User: A tryptophan sits on a helix at this site of glucose-1-phosphate thymidylyltransferase from Verrucomicrobiales, and the binder is a nanobody.

Target: MACSRQANPFKSMSLWPLPSSHDELHVAGRHLSEWETALGEFFSPKFPWDLLDINEKIMASITDWPGQDTIQMGEGAEVIVGEGTKILPGVFIEGRIIIGKNCKIGPNCYLRGSTSIGDNCHVGQGVEIKNSILCDGASVGHLSYVGDSYIGPKANFGAGTITSNLRHDGTNHRSTVAGNLVDTGRRKFGAIIGADVHTGINTSLYPGRKLGPGTSTLPGEIVSHDIHES

Starting nanobody: QVQLVESGGGLVQAGGTLKLSCAASGSISSLFNMAWYRQAPGKQRELVASIFSDGIIIYADSVKGRFTISKDNAENTLYLRMNSLKPEDTAVYYCKAVRKRGSTFDEYWGQGTQVTVSS

Predicted starting complex, target first:
């Protein structure tokens, strides 16, 4: 932290269920503390879902995309792949994708939209990730759809975990913050997943749900409300 | 301790070009990030362009396509080439540098250089 100033917008708002330490949070290929210092007021999330919007904006601003010869890419797709990451056969990419270091990606997975994956992550067979952020150590290993979601450090999705991202009535998602419903301004919003969350196989997440750090779901659970740590 | 000195500002007609320089007192190759900010009269200071040590470059929407940030590690200098200047670009332009030391960050600012774009 710089000695001359103590301006940290995160101190005025809680990003629950995400960790309070911004060194553990990831957006567009970097930890939040790095963005906060480099960009100042340009990087000012107020709510946890704001990180999805910021991810999209930052990724749209990146001009240098080295690419990767081993990944099949749709028209106009762009990718950055970190050192030590293994890309297995059948990975297909659309949109702008950042993958960190030492990940295992594939086989047969689909990454699209503005999606960033941190370090030491696993994205396995039959997984689709769209417009989402996976923090370091997150694992989405089998047969899952993750859309418009923020996945916290070391979270582990049981096989077949599905995020839903659109309300049945088509209206904007609302989210509970300190007991009050807040209009997120988003028509599509999946889940915000705290650190070390473990979902049981075939967990279904209602749109916009937040899961507190260290919590879990049972196999086949339908998550219709936020889950708070006990 | 890094000292930053901006230069290259001045008066220019709309549609013109300027190149700003920011000379650093020490090596910039090890700096985490360098950036240009600007502050117009009566407005808050805003990001213009930012360049990270790994080469990632970010531009504000208002300057994208017109401005180019770059650096020369051998000369320890950050640049901002400004094309197609508009009166709205009139501001004091500041150079910023960030050094990362483990989990902490040190910020350094220059004194600024005036850019005035006449219609």
């Amino acid at each position: 932290m710089a000695c001359s100033r103590q301006a940290n917008p995160f101190k005025s708002m809680s990003l629950w269920p995400l960790p309070s330490s911004h060194d553990e949070l990831h957006v567009a290929g970097r930890h939040l503390s790095e963005w906060e210092t480099a960009l100042g007021e340009f990087f000012s999330p107020k709510f946890p879902w704001d990180l999805l919007d910021i991810n999209e904006k930052i990724m749209a601003s990146i001009t240098d995309w080295p690419g990767q010869d081993t990944i099949q890419m749709g028209e106009g797709a762009e990718v950055i792949v970190g050192e030590g990451t293994k890309i297995l056969p059948g990975v297909f990419i659309e949109g702008r994708i950042i993958i960190g270091k030492n990940c295992k990606i594939g086989p047969n997975c689909y990454l699209r939209g503005s999606t960033s994956i941190g370090d030491n992550c696993h994205v396995g067979q039959g997984v689709e990730i769209k417009n989402s952020i996976l923090c370091d150590g997150a694992s989405v290993g089998h047969l899952s759809y993750v859309g418009d979601s923020y996945i916290g450090p070391k979270a582990n999705f049981g096989a077949g975990t599905i995020t839903s991202n659109l309300r049945h009535d088509g209206t904007n998602h609302r989210s509970t913050v300190a007991g009050n419903l807040v209009d997120t301004g988003r028509r599509k919003f999946g889940a915000i997943i705290g650190a070390d969350v473990h979902t049981g196989i075939n967990t279904s997440l209602y749109p916009g749900r937040k899961l507190g750090p260290g919590t879990s779901t049972l196999p086949g659970e339908i998550v219709s409300h936020d889950i708070h740590e006990s | 301790q890094v000292q930053l000195v901006e230069s290259g500002g001045g008066l220019v007609q709309a549609g013109g070009t300027l190149k700003l320089s920011c000379a650093a007192s020490g090596s910039i190759s090890s700096l985490f990030n360098m950036a240009w900010y600007r502050q117009a009269p009566g407005k808050q200071r805003e990001l213009v362009a930012s360049i990270f040590s790994d080469g990632i470059i970010i531009y504000a929407d208002s300057v994208k396509g017109r401005f180019t940030i770059s650096k020369d590690n051998a000369e320890n200098t950050l640049y901002l080439r400004m094309n197609s200047l508009k009166p709205e670009d009139t501001a004091v332009y500041y150079c910023k540098a960030v050094r990362k030391r483990g989990s902490t960050f040190d910020e350094y600012w220059g004194q600024g250089t005036q850019v005035t774009v006449s219609s």

How does the binder meet that helix?

Advisor: Its Phe52 lies against target Trp35, with Phe32 and Phe105 nearby on target Glu34. Numbering is sequential along each chain, not an antibody scheme. Every structure and outcome here is computed, and none is backed by experiment.

User: What do the binder replacements p.Ile56Asp and p.Ile58Met do?

Advisor: They come out far behind the start in the prediction. In CDR2, Ile56 rests on target Ile62, and Ile58 on target Trp35 and Ser61. The variant has no reliable pose, perhaps because aspartate brings charge to a greasy patch.

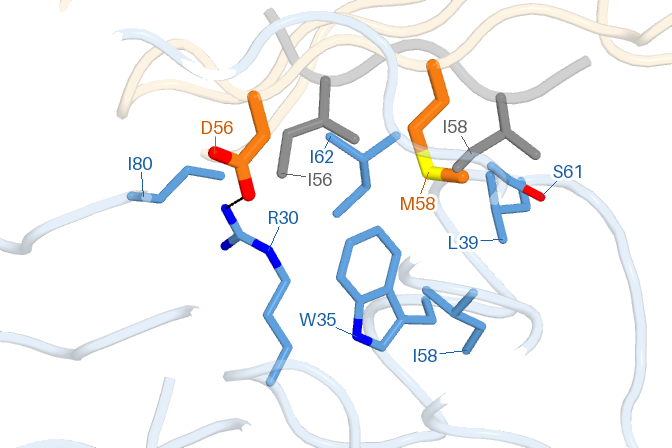
Replacements p.Ile56Asp and p.Ile58Met near target Trp35, Ser61 and Ile62, with old side chains gray, new ones orange and target residues blue. Only one of the repeated predictions is pictured each time, with dashes for its possible hydrogen bonds; the text goes by what most predictions agree on, which may be fewer bonds.

User: And p.Ile57Ser with p.Glu107Asp?

Advisor: A large predicted gain, making this the current lead. Both old residues only graze the target. Ser57 hydrogen-bonds to target Thr63, backbone to backbone, and to Asp64. In CDR3, Asp107 pairs with the backbone of target Cys3 and forms a salt bridge with Arg5. Either replacement could be responsible.

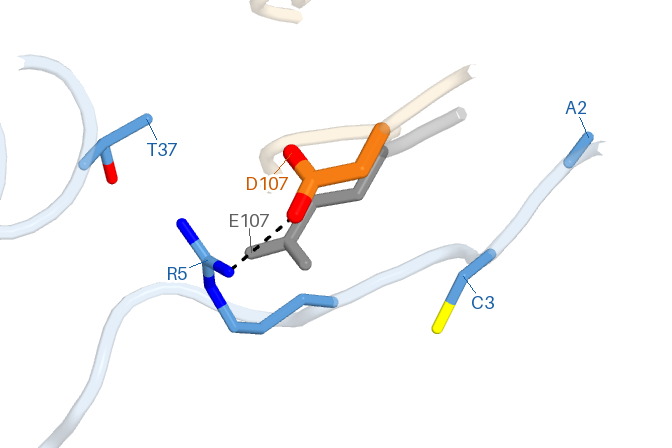
Replacement p.Glu107Asp beside target Cys3 and Arg5.

User: What about p.Gly55Leu and p.Phe105His?

Advisor: The pair is computed to be strongly unfavorable. Gly55 merely brushes target Asp64, but Phe105 covers target Ala7, Ser33, Glu34 and Thr37 and bonds to the Arg5 backbone. No dependable pose emerges. Histidine may be too polar, or leucine may strain the CDR2 turn.

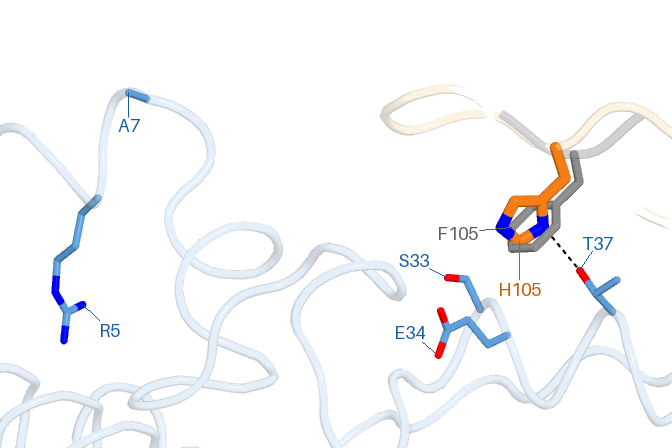
Replacement p.Phe105His among target Arg5, Ala7, Glu34 and Thr37.

User: How do p.Ser50Arg and p.Lys100Arg fare?

Advisor: They are a large predicted loss. In the current lead, Ser50 hydrogen-bonds to the backbone of target Ala38, and Lys100 pairs with target Glu34. The variant finds no convincing placement. Position 100 keeps its charge, so crowding at 50 seems likelier.

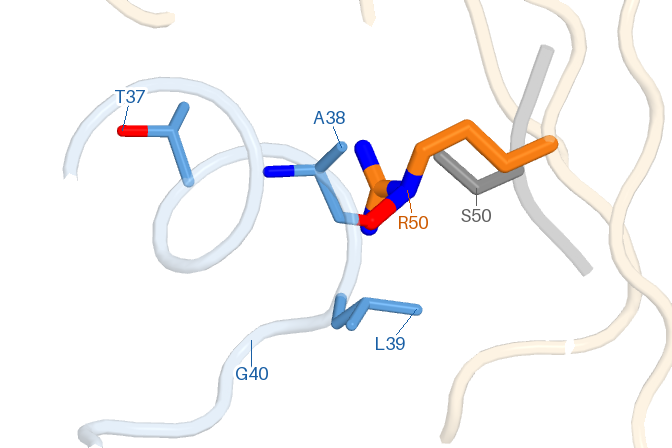
Replacement p.Ser50Arg by target Ala38 and Leu39.

User: And p.Ser103Ile with p.Phe105Gly?

Advisor: That comes out behind in the prediction. Ser103 loses its backbone bond to target Ala7, neither new residue holds a steady contact, and the pose shifts. Glycine leaves nothing to fill the ring's place, which may loosen CDR3.

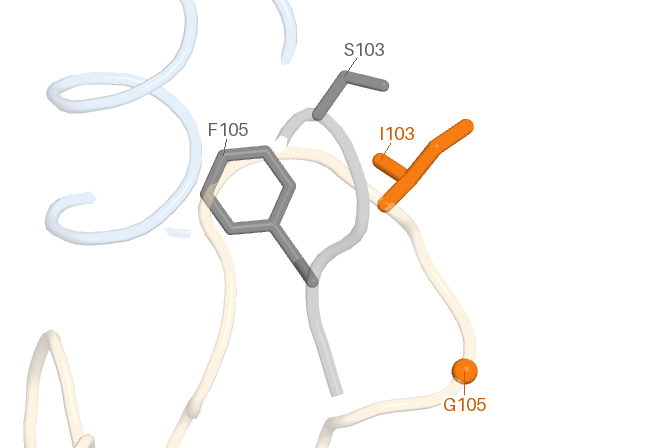
Replacements p.Ser103Ile and p.Phe105Gly, with the old binder laid onto the new pose and no target residue close enough to draw.

User: What happens with p.Asp54Tyr and p.Ser103Val?

Advisor: A large predicted loss, with no trustworthy pose. Asp54 in CDR2 forms a salt bridge with target Arg30, which neutral tyrosine cannot reproduce. Ser103's backbone bond to target Ala7 is also at stake.

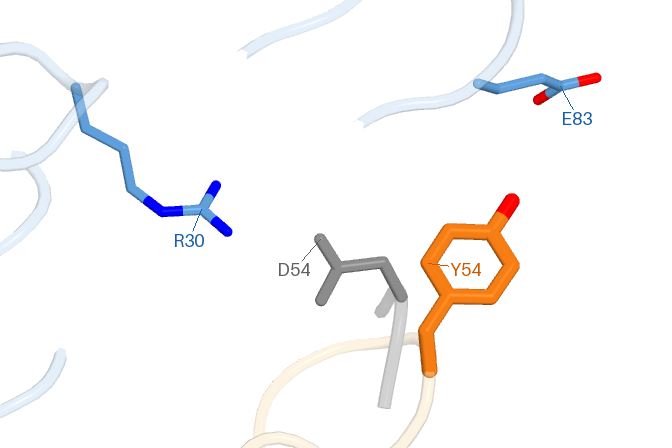
Replacement p.Asp54Tyr near target Arg30 and Glu83.

User: And p.Ser50Ile with p.Asp107Tyr?

Advisor: They come out far behind in the prediction. Ile50 touches target Ala38 and Leu39 but lacks serine's hydrogen bond. Tyr107 moves the backbone pairing from target Cys3 to Ser4 and gives up the Arg5 salt bridge. Binder Ser57 loses its bonds too, so added packing apparently fails to repay the polar losses.

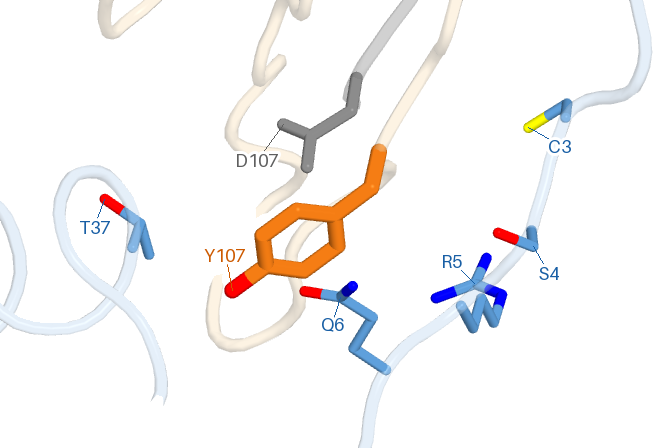
Replacement p.Asp107Tyr beside target Cys3, Ser4 and Arg5.

User: What of p.Phe32Leu and p.Tyr108Met?

Advisor: This round is computed to be favorable, and it becomes the current lead. In CDR1, Leu32 keeps phenylalanine's contact with target Glu34 but drops Thr37. Met108 gives up tyrosine's contact with target Ala2. Binder Phe52 now reaches target Glu34, but the contacts do not readily explain the gain.

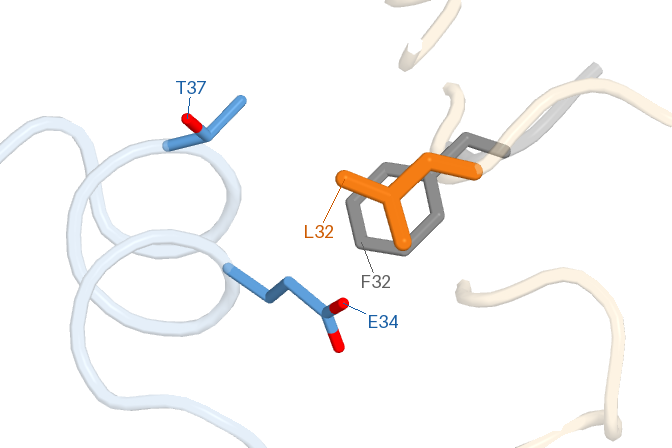
Replacement p.Phe32Leu near target Glu34 and Thr37.

User: Then p.Asn33Trp and p.Phe52Asp?

Advisor: The predicted loss is large, and the pose becomes uncertain. Asn33 sits against target Ala38, where tryptophan may not fit. Phe52 spans target Arg30, Glu34, Trp35 and Ala38, so aspartate would remove a broad nonpolar face and put acid beside acid.

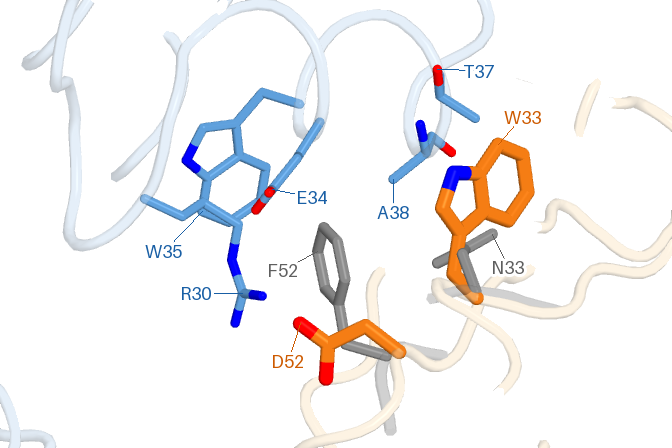
Replacements p.Asn33Trp and p.Phe52Asp, laid onto the earlier pose, near target Glu34, Trp35 and Ala38.

User: And p.Asn33Leu with p.Ile58Val?

Advisor: They come out ahead in the prediction and join the current lead. Leu33 adds target Thr37 to asparagine's contact with Ala38. Val58 keeps target Leu39 while trading Trp35 and Ser61 for Ala38 and Ile62. Modest aliphatic groups plausibly suit this nonpolar surface, though the credit cannot be divided.

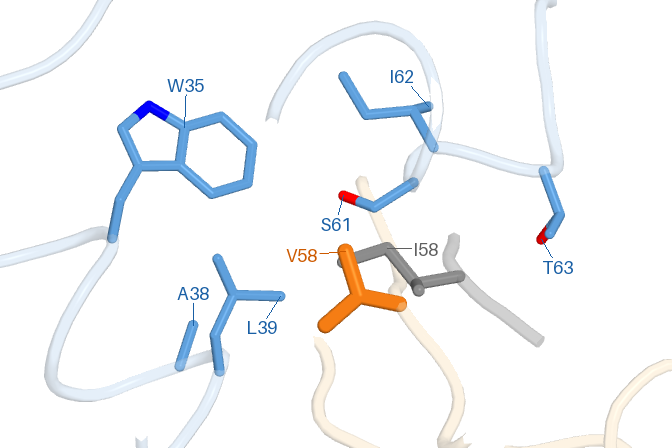
Replacement p.Ile58Val among target Trp35, Ala38, Leu39 and Ile62.

User: How about p.Asp54Ser and p.Tyr59Glu?

Advisor: They are computed to be strongly unfavorable, leaving no credible pose. Serine cannot supply the charge that pairs with target Arg30, and glutamate removes the ring resting on target Thr63.

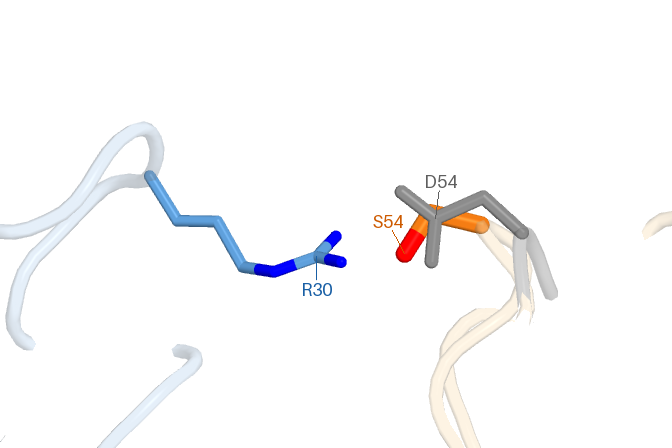
Replacement p.Asp54Ser, laid onto the earlier pose, near target Arg30.

User: And p.Ser57Trp with p.Ser103Lys?

Advisor: A predicted loss. Ser57 only skims the target in the current lead, whereas Trp57 leans on target Asp64. Lys103 forms a salt bridge with target Glu24, but the backbone bond to Ala7 disappears and binder Phe105 leaves target Thr37. CDR3's seating may matter more than an extra charge pair.

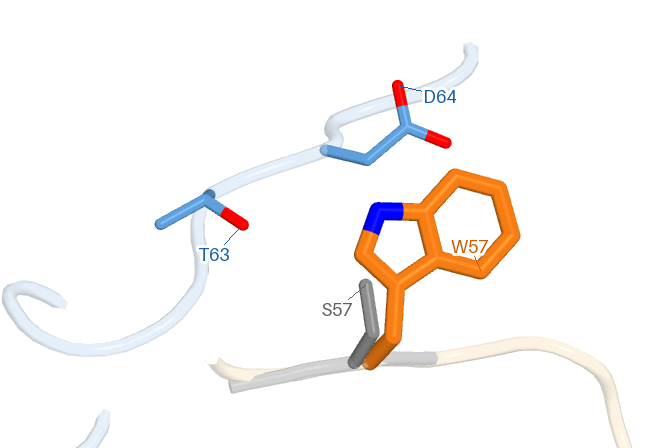
Replacement p.Ser57Trp by target Thr63 and Asp64.

User: What do p.Ser50Asn and p.Ser57Tyr give?

Advisor: They come out far behind in the prediction. Asn50 keeps the hydrogen bond to target Ala38 but loses the packing there, while Tyr57 reaches target Asp64. Binder Leu47 and Phe52 lose target Leu39 and Glu34 respectively, suggesting that the added bulk disturbs the fit.

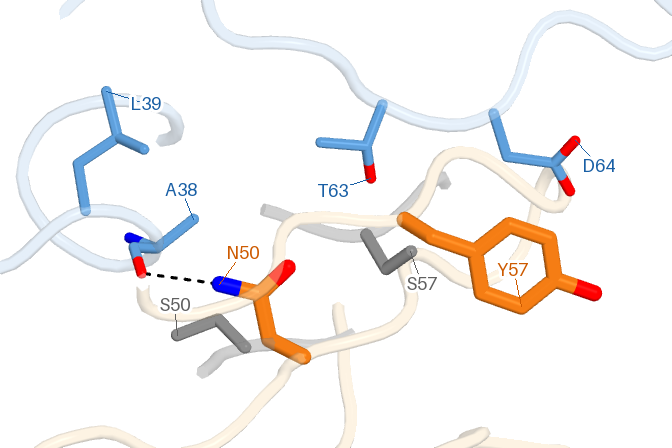
Replacements p.Ser50Asn and p.Ser57Tyr near target Ala38, Leu39 and Asp64.

User: And p.Asp54Glu with p.Ser103Val?

Advisor: The pair is computed to be unfavorable. Glu54 preserves the salt bridge to target Arg30, while Val103 swaps the bond to target Ala7 for contact with Asp23. The same valine accompanied a larger loss with Tyr54, on an earlier lead, which hints that the acid matters.

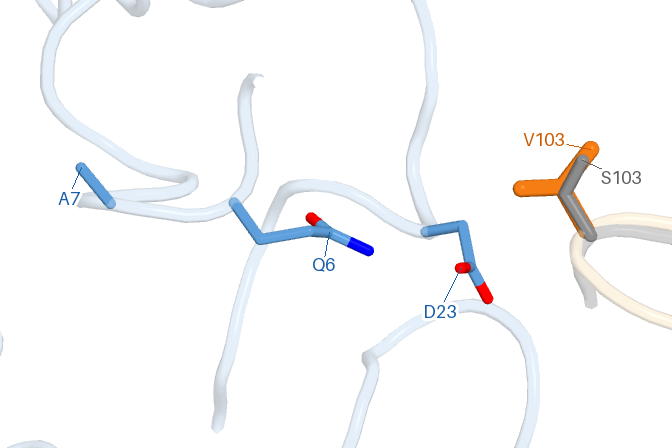
Replacement p.Ser103Val near target Ala7 and Asp23.

User: What about p.Val98His and p.Phe105Asn?

Advisor: That is a predicted loss. His98 touches target Thr37 as valine does, but Asn105 retains none of the ring's contacts, and binder Lys100 loses its salt bridge to target Asp23. A small polar group probably cannot anchor CDR3 here.

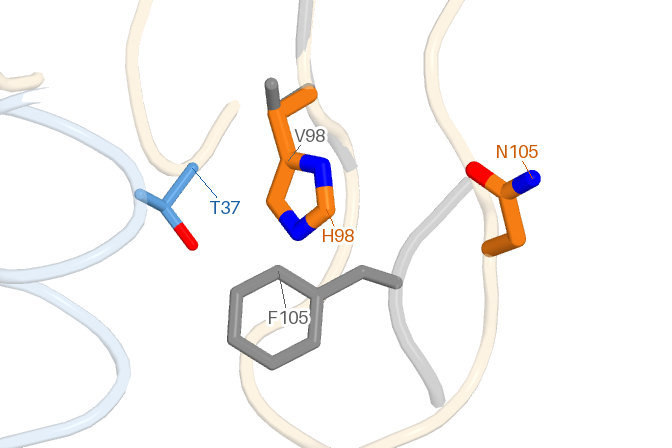
Replacements p.Val98His and p.Phe105Asn near target Thr37, with the old binder laid onto the new pose.

User: And p.Val58Tyr with p.Phe105Thr?

Advisor: They come out far behind in the prediction. Tyr58 keeps target Leu39 and reaches Ser61 but leaves Ala38 and Ile62. Thr105 only grazes target Thr37, without the backbone bond to Arg5. One side chain looks too large and the other too small.

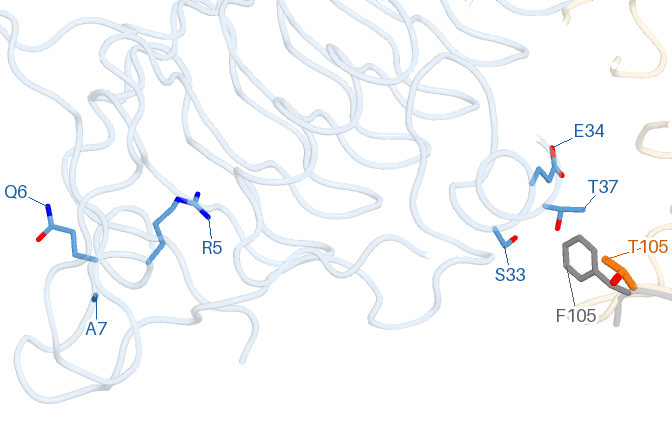
Replacement p.Phe105Thr among target Arg5, Ala7, Glu34 and Thr37.

User: Which design is best overall?

Advisor: The one carrying p.Phe32Leu, p.Asn33Leu, p.Ile57Ser, p.Ile58Val, p.Glu107Asp and p.Tyr108Met. It comes out far ahead of the start in the prediction, with a confidently modelled interface.

Final nanobody: QVQLVESGGGLVQAGGTLKLSCAASGSISSLLLMAWYRQAPGKQRELVASIFSDGISVYADSVKGRFTISKDNAENTLYLRMNSLKPEDTAVYYCKAVRKRGSTFDDMWGQGTQVTVSS

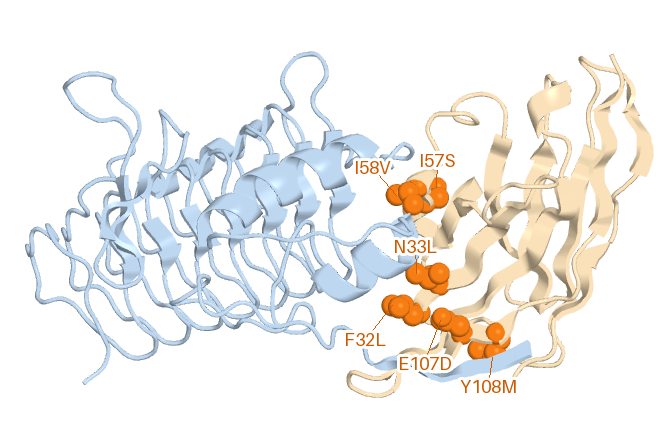
The whole final complex, with the target pale blue, the binder pale orange and side chains that differ from the start as orange spheres.

User: What does this target want from a binder?

Advisor: The predictions favor nonpolar cover over the target helix around Trp35 and the neighboring Ile62. That comes from binder Phe52 and Phe105, with aliphatic side chains at 32, 33, 56, 58 and 98. They also favor binder Ser103, Phe105 and Asp107 pairing backbones with target Ala7, Arg5 and Cys3.

Around this, they favor matched charges: binder Asp54 with target Arg30, Asp107 with Arg5, and Lys100 with Asp23 and Glu34. Binder positions 50 and 57 do best with a small serine.

Since replacements come in pairs, each preference is an inference. Still, the predictions argue against bulk at 50, 57 or 58, charge at 52 or 56, removing the acid at 54 or 107, and replacing Ser103 or Phe105.